Biochemist: Which surface of the target does this nanobody cover? The target is small nuclear ribonucleoprotein Sm D2 from Schizosaccharomyces pombe.

Target sequence: MADLVDKPRSELSEIELARLEEYEFSAGPLSVLQQAVKNHDQVLINCRNNKKLLARVKAFDRHSNMVLENVKEMWTEKKRTASGKKGKAINKDRFISKMFLRGDGVVLVVRIPSA

Starting nanobody: QLQLVESGGGLVQPGGSLRLSCEASGFTFSSSDSGWYRQAPGKQRELVAYIFGDGQTIYADSVKGRFTISRDNAKNTVYLQMNSLRPEDTAIYYCAKPATRRRFVPSLYWGKGTPVTVSS

Folding the sequences together gives this model.
Amino acid sequence: MADLVDKPRSELSEIELARLEEYEFSAGPLSVLQQAVKNHDQVLINCRNNKKLLARVKAFDRHSNMVLENVKEMWTEKKRTASGKKGKAINKDRFISKMFLRGDGVVLVVRIPSA
Amino acid sequence: QLQLVESGGGLVQPGGSLRLSCEASGFTFSSSDSGWYRQAPGKQRELVAYIFGDGQTIYADSVKGRFTISRDNAKNTVYLQMNSLRPEDTAIYYCAKPATRRRFVPSLYWGKGTPVTVSS
């Protein structure tokens, strides 16, 4: 398995790609969250409601439900002009000191390791 | 095979501008997230700007309104336009991309960094 991780993906068969993906999954989504909690790292979370979160993970469970702290919640809104044409997207954010995030609302989690 | 090469750093006066580039090779670019990070001497590496696969962007509060992240898929390149530069923006700037397309991303691929110095 380690030897598949070292190969360029363009050299892997579909079977080898599937095995590589299973290996990455067997390391588990909990390992990402465990490392973020252990190292006090921030995470970027892409949510199903099109909001993005920059936050620290305080706690989590096996279903990827999370307690998040120091959350910067970010999204965009499009405002229509008086003529009905789409205007430019406006970036918005807010701070949330602590929140609960359901695991089923998570599309992507990226750990941002501290130095 | 997987490489991220930053360029465009240098010495600039306060109030000046720089445009950083990050050229990616060996990646499937079209849906990949990308980010710019920086590390000043004696400080932890921090997120500066991030662009998601759907094109949505986020920024650190310290750079909001002054920096703009953008992407050119045809060139496999991500940019950071830095305007109204301040001495506190002095750092080594790193381009980074998620190491995997899985839902939970354990690590980032990092470039080697491009230094930016803002000094009079």

Structural biologist: A largely hydrophobic one. Numbering each chain sequentially, CDR2 covers target Leu44, Lys52, Met74 and Thr76. CDR3 pairs with the target's strand at Val109 and reaches its helical Val32 and Leu33, while the framework meets target Ile112. All structures and binding outcomes here are computed, not measured.

Biochemist: What does Arg102His do in the binder's CDR3?

Structural biologist: Computed binding holds level. Either side chain only grazes target Leu108. The start remains the reference, meaning the best design so far, on which each trial builds and against which it is judged.

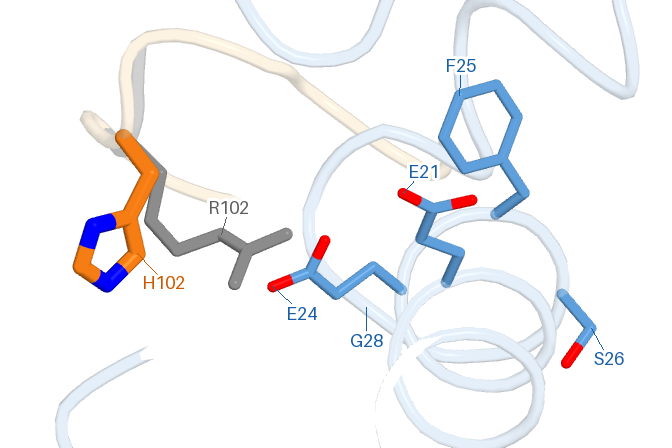
Arg102His near target Glu24 and Phe25, with the old side chain gray, the new orange and target residues blue. Only one of the repeated predictions is pictured each time, with dashes for its possible hydrogen bonds; some don't hold up in repeat predictions, and the text doesn't count them.

Biochemist: And Gln56Glu, in CDR2?

Structural biologist: Computed binding goes down sharply. Glutamine rests against target Thr76, whereas the glutamate variant cannot be placed reliably. Burying a charge may be costly here, but there are no contacts to confirm that.

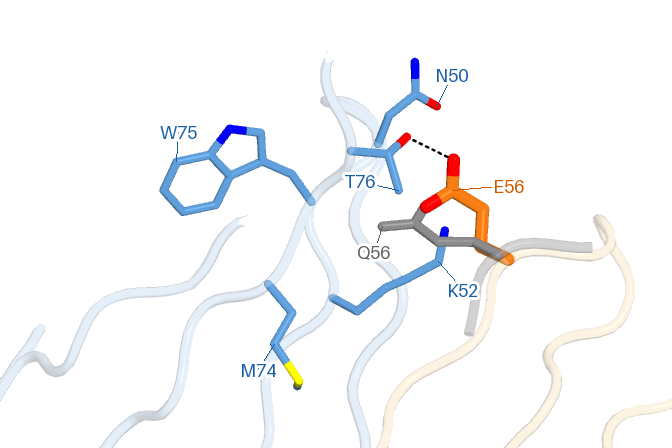
Gln56Glu near target Lys52 and Thr76.

Biochemist: What about Phe52Trp, Asp54Trp, Thr100Arg and Arg103Ile together?

Structural biologist: Computed binding falls steeply, and the pose is uncertain. Binder Asp54's salt bridge to target Lys52 is removed, as is the arginine that hydrogen-bonds to the backbone of target Gly103 and Val106. No single change can be blamed.

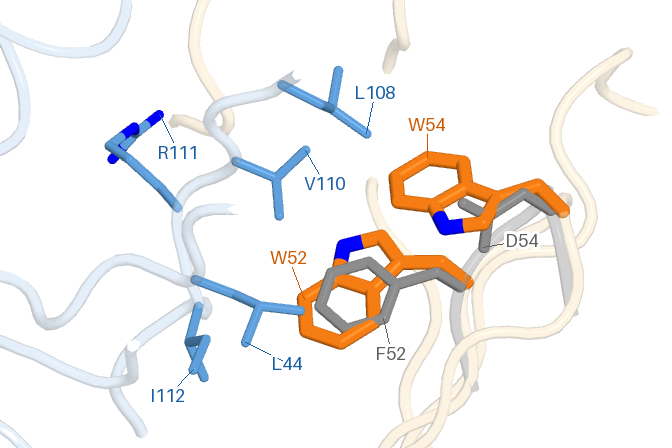
Phe52Trp and Asp54Trp near target Leu44 and Val110, with the old binder laid onto the new pose.

Biochemist: How does Pro106Thr fare?

Structural biologist: Computed binding is about the same. The pose shifts, and threonine touches target Pro29 where proline touched Val32. Binder Arg103 gains a hydrogen bond to target Val107 but loses one to Val106, perhaps an even exchange.

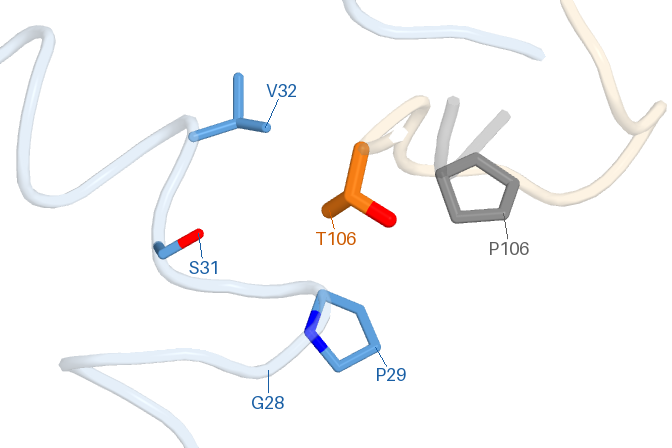
Pro106Thr near target Pro29 and Val32, with the old binder overlaid on the new pose.

Biochemist: And Gln56Tyr with Pro106Gln?

Structural biologist: There is no real difference in computed binding. Tyrosine trades target Thr76 for Lys52, Met74, Trp75 and Asn91, and binder position 106 moves from target Val32 to Leu108. In the shifted pose, binder Arg103 loses its hold on target Gly103 and Val106, possibly cancelling any benefit.

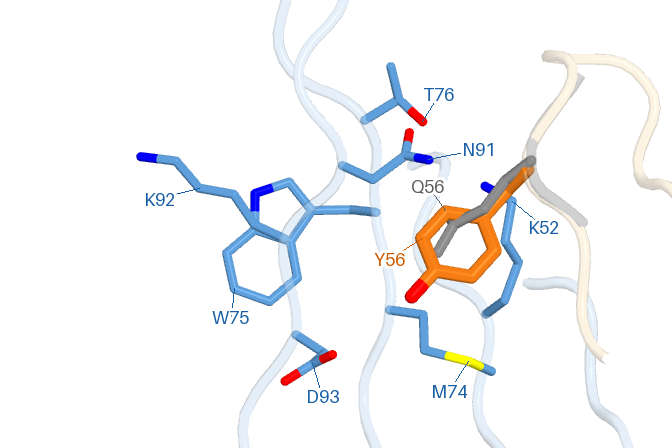
Gln56Tyr near target Met74 and Trp75, with the old binder overlaid on the new pose.

Biochemist: What does Gln56Phe do?

Structural biologist: Computed binding goes up, and this becomes the reference. Where glutamine met target Thr76, phenylalanine lies against Lys52, Met74 and Trp75. A nonpolar ring probably suits the methionine and the lysine's hydrocarbon stem.

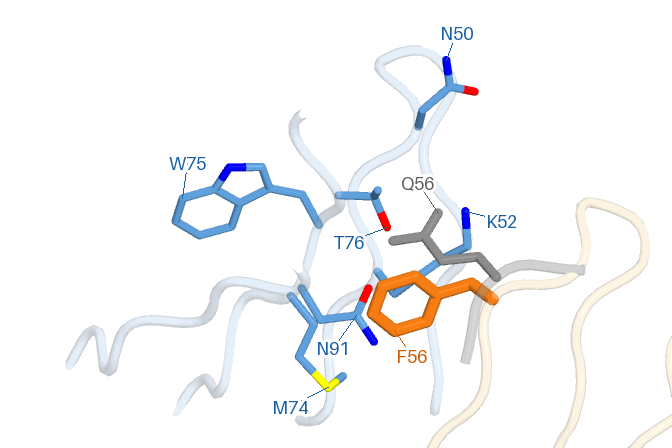
Gln56Phe near target Lys52, Met74 and Trp75.

Biochemist: What about Val105Leu with Pro106Ala?

Structural biologist: The pair raises computed binding and is kept. CDR3 slips in register: position 105 leaves target Leu108 and Val110 for Pro29, Val32, Leu33 and Val109. Proline only brushed target Val32, but alanine makes backbone hydrogen bonds with target Val109 and Arg111. Its amide hydrogen, which proline lacks, may help, but threonine and glutamine have one too and brought no gain, so credit stays with the pair.

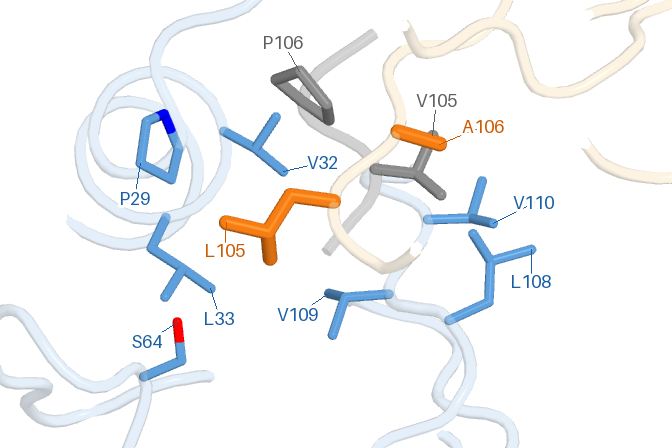
Val105Leu and Pro106Ala near target Val32 and Val109, with the old binder overlaid on the new pose.

Biochemist: And Phe52Trp alone?

Structural biologist: Computed binding goes down. Both rings touch target Leu44, Asn46 and Lys52, so the extra bulk finds no new partner. Binder Leu105 loses target Val32, though polar contacts appear elsewhere, leaving the cause unclear.

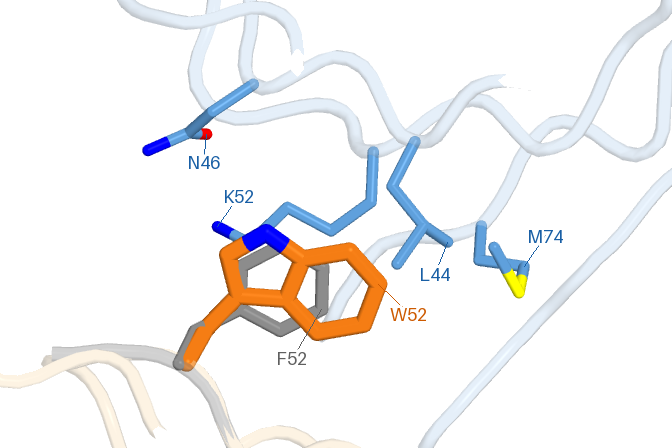
Phe52Trp near target Leu44, Asn46 and Lys52.

Biochemist: How do Tyr50Asn and Arg102Phe fare?

Structural biologist: They leave computed binding essentially unchanged. Asparagine still meets target Leu44, and phenylalanine reaches target Glu24 and Pro29, where arginine had no stable partner. Binder Phe56 loses target Met74 and Asn91, which may offset that.

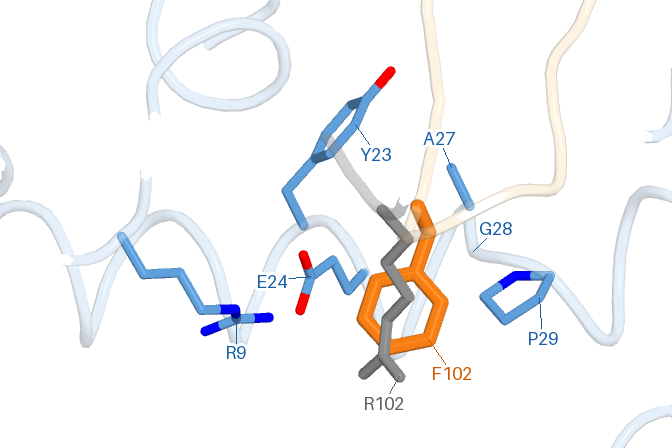
Arg102Phe near target Glu24 and Pro29.

Biochemist: What does Arg102His do on this reference?

Structural biologist: Computed binding goes up, and histidine is carried forward. Unlike the unengaged arginine, it rests on target Pro29, while binder Ser107 and Leu108 gain hydrogen bonds to target Arg111. The same change was neutral earlier, so its value may depend on CDR3's new register.

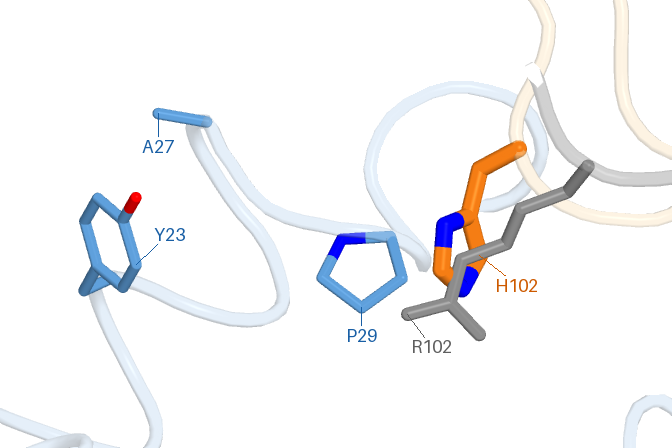
Arg102His near target Tyr23, Ala27 and Pro29.

Biochemist: And Phe52Trp with that histidine present?

Structural biologist: Down goes computed binding. Tryptophan adds target Asn46 to Leu44 and Lys52, but binder Tyr37 loses target Ile112, and binder Ser107 loses target Arg111. The larger ring may alter how the nanobody sits.

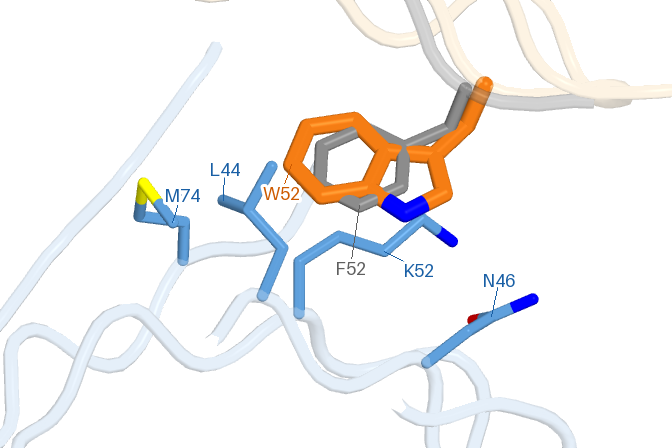
Phe52Trp beside target Leu44, Asn46 and Lys52.

Biochemist: What about Phe52Asp with Phe104Ser?

Structural biologist: Computed binding drops a long way. Aspartate gives up target Leu44 and forms a salt bridge with Lys52, while binder Asp54 loses its own. Serine keeps the backbone bond to target Val109 but loses Ser64. Lost hydrophobic packing is a plausible cause, at either position or both.

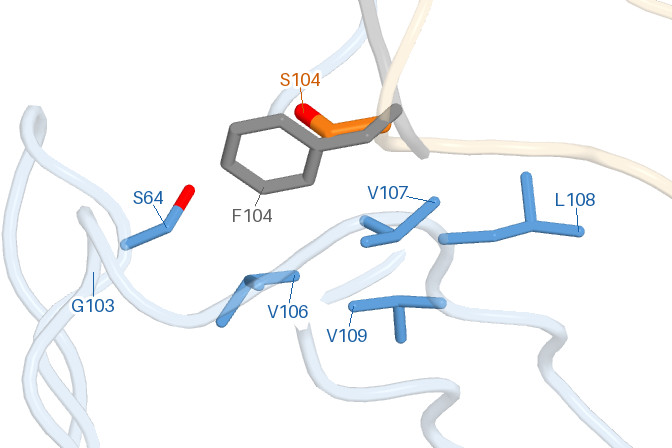
Phe104Ser near target Ser64 and Val109.

Biochemist: And Phe104Leu?

Structural biologist: Computed binding stays steady. Leucine also loses target Ser64 and keeps the backbone bond to Val109, suggesting that the aromatic ring is dispensable.

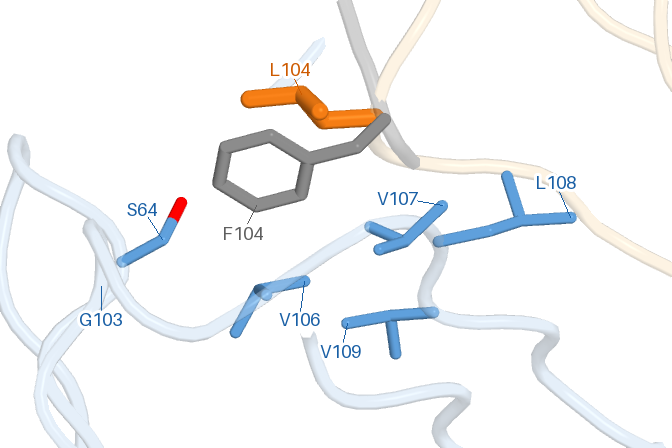
Phe104Leu near target Ser64 and Val109.

Biochemist: What comes of Phe52Trp, Ala99Val, Arg101Gln and Ser107Thr?

Structural biologist: This trial roughly matches the reference in computed binding. Tryptophan adds target Asn46, glutamine newly touches target Val32, and threonine swaps a hydrogen bond to target Arg111 for contact with Pro113. Binder position 99 stays unengaged. The accompanying changes seem to offset tryptophan's cost.

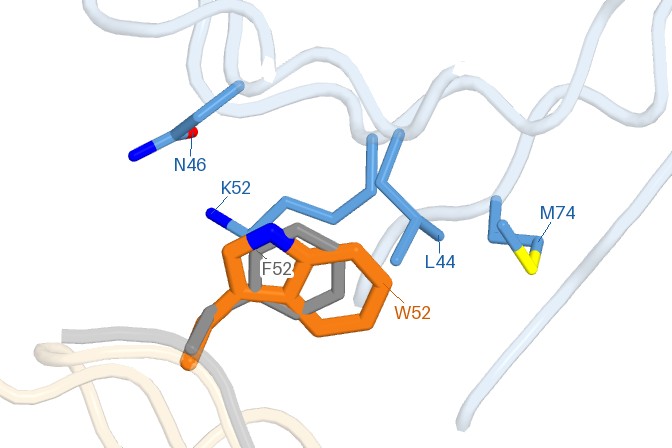
Phe52Trp near target Asn46 and Met74.

Biochemist: How about Phe104Ile?

Structural biologist: Computed binding hardly moves. Isoleucine exchanges target Ser64 for Val106 and Val107 and retains the backbone bond to Val109, although binder Ser107 and Leu108 release target Arg111. Several sizeable hydrophobic residues apparently serve here.

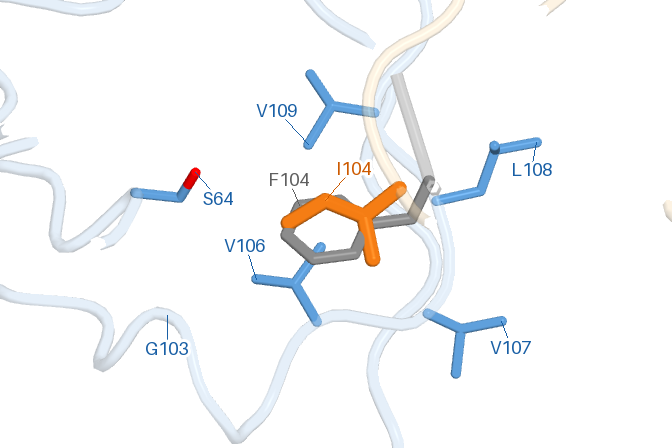
Phe104Ile near target Val106, Val107 and Val109.

Biochemist: And Phe56His with Leu108Asn?

Structural biologist: Computed binding remains level. The pose shifts, with histidine leaving target Lys52, keeping Met74, Trp75 and Asn91, and hydrogen-bonding to the backbone of Trp75 and Lys92. That may compensate for asparagine losing leucine's contacts with target Val110, Arg111 and Ile112.

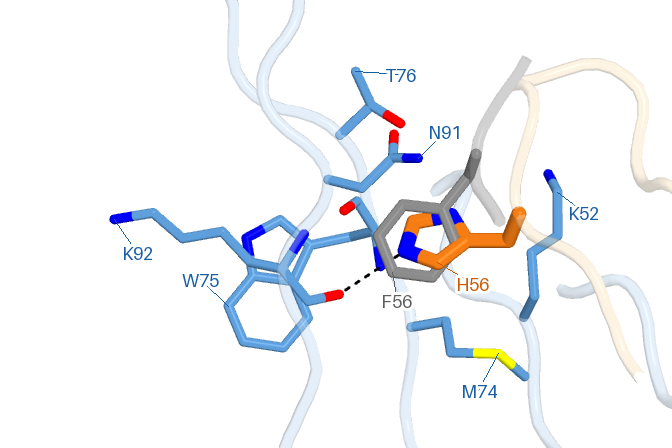
Phe56His near target Trp75, Asn91 and Lys92.

Biochemist: What about Phe52Trp, Ile58Tyr, Ala99Leu and Ser107Thr?

Structural biologist: Computed binding goes up, giving a new reference. Tyrosine keeps isoleucine's contact with target Met74 and extends to Leu54, while tryptophan adds target Asn46. Leucine finds no steady partner, and threonine skims target Val32 instead of bonding to Arg111. Tyrosine's longer reach is a plausible explanation, but no trial isolates it.

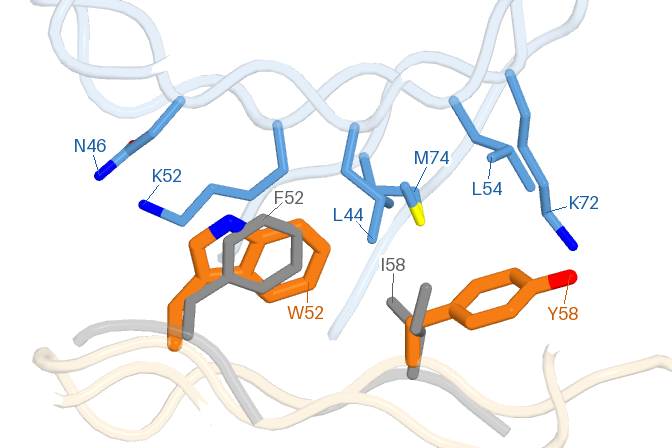
Phe52Trp and Ile58Tyr near target Leu44, Leu54 and Met74.

Biochemist: Which design is best overall?

Structural biologist: This last one, with computed binding far above the start and a confidently predicted interface. It carries Phe52Trp, Gln56Phe, Ile58Tyr, Ala99Leu, Arg102His, Val105Leu, Pro106Ala and Ser107Thr.

Final sequence: QLQLVESGGGLVQPGGSLRLSCEASGFTFSSSDSGWYRQAPGKQRELVAYIWGDGFTYYADSVKGRFTISRDNAKNTVYLQMNSLRPEDTAIYYCAKPLTRHRFLATLYWGKGTPVTVSS

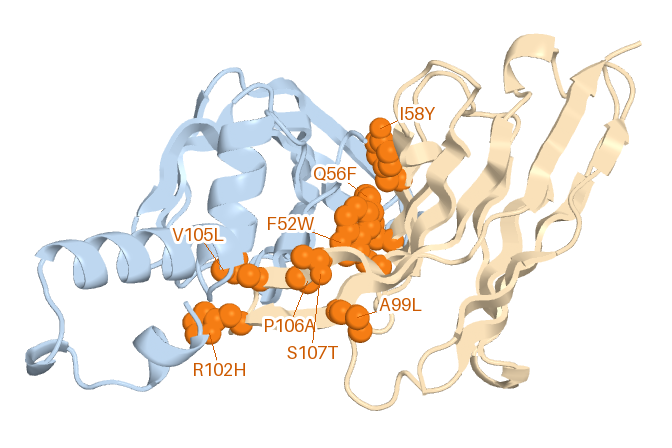
The final complex, with the target pale blue, the binder pale orange and side chains that differ from the start as orange spheres.

Biochemist: So what does this target want from a binder?

Structural biologist: In CDR3, the predictions favor backbone pairing with target Val109 and Arg111, supported by a sizeable hydrophobic residue at binder position 104 and by Leu105 with Ala106, the leucine facing target Val32 and Leu33. In that register, they favor binder His102 against target Pro29.

In CDR2, they favor an uncharged ring at 56, especially phenylalanine, against target Met74 and Trp75. The best design also keeps binder Asp54 beside target Lys52 and aromatic residues at 52 and 58. The predictions argue against glutamate at 56, against making 52 and 104 small and polar together, and against tryptophan at 52 as a lone change.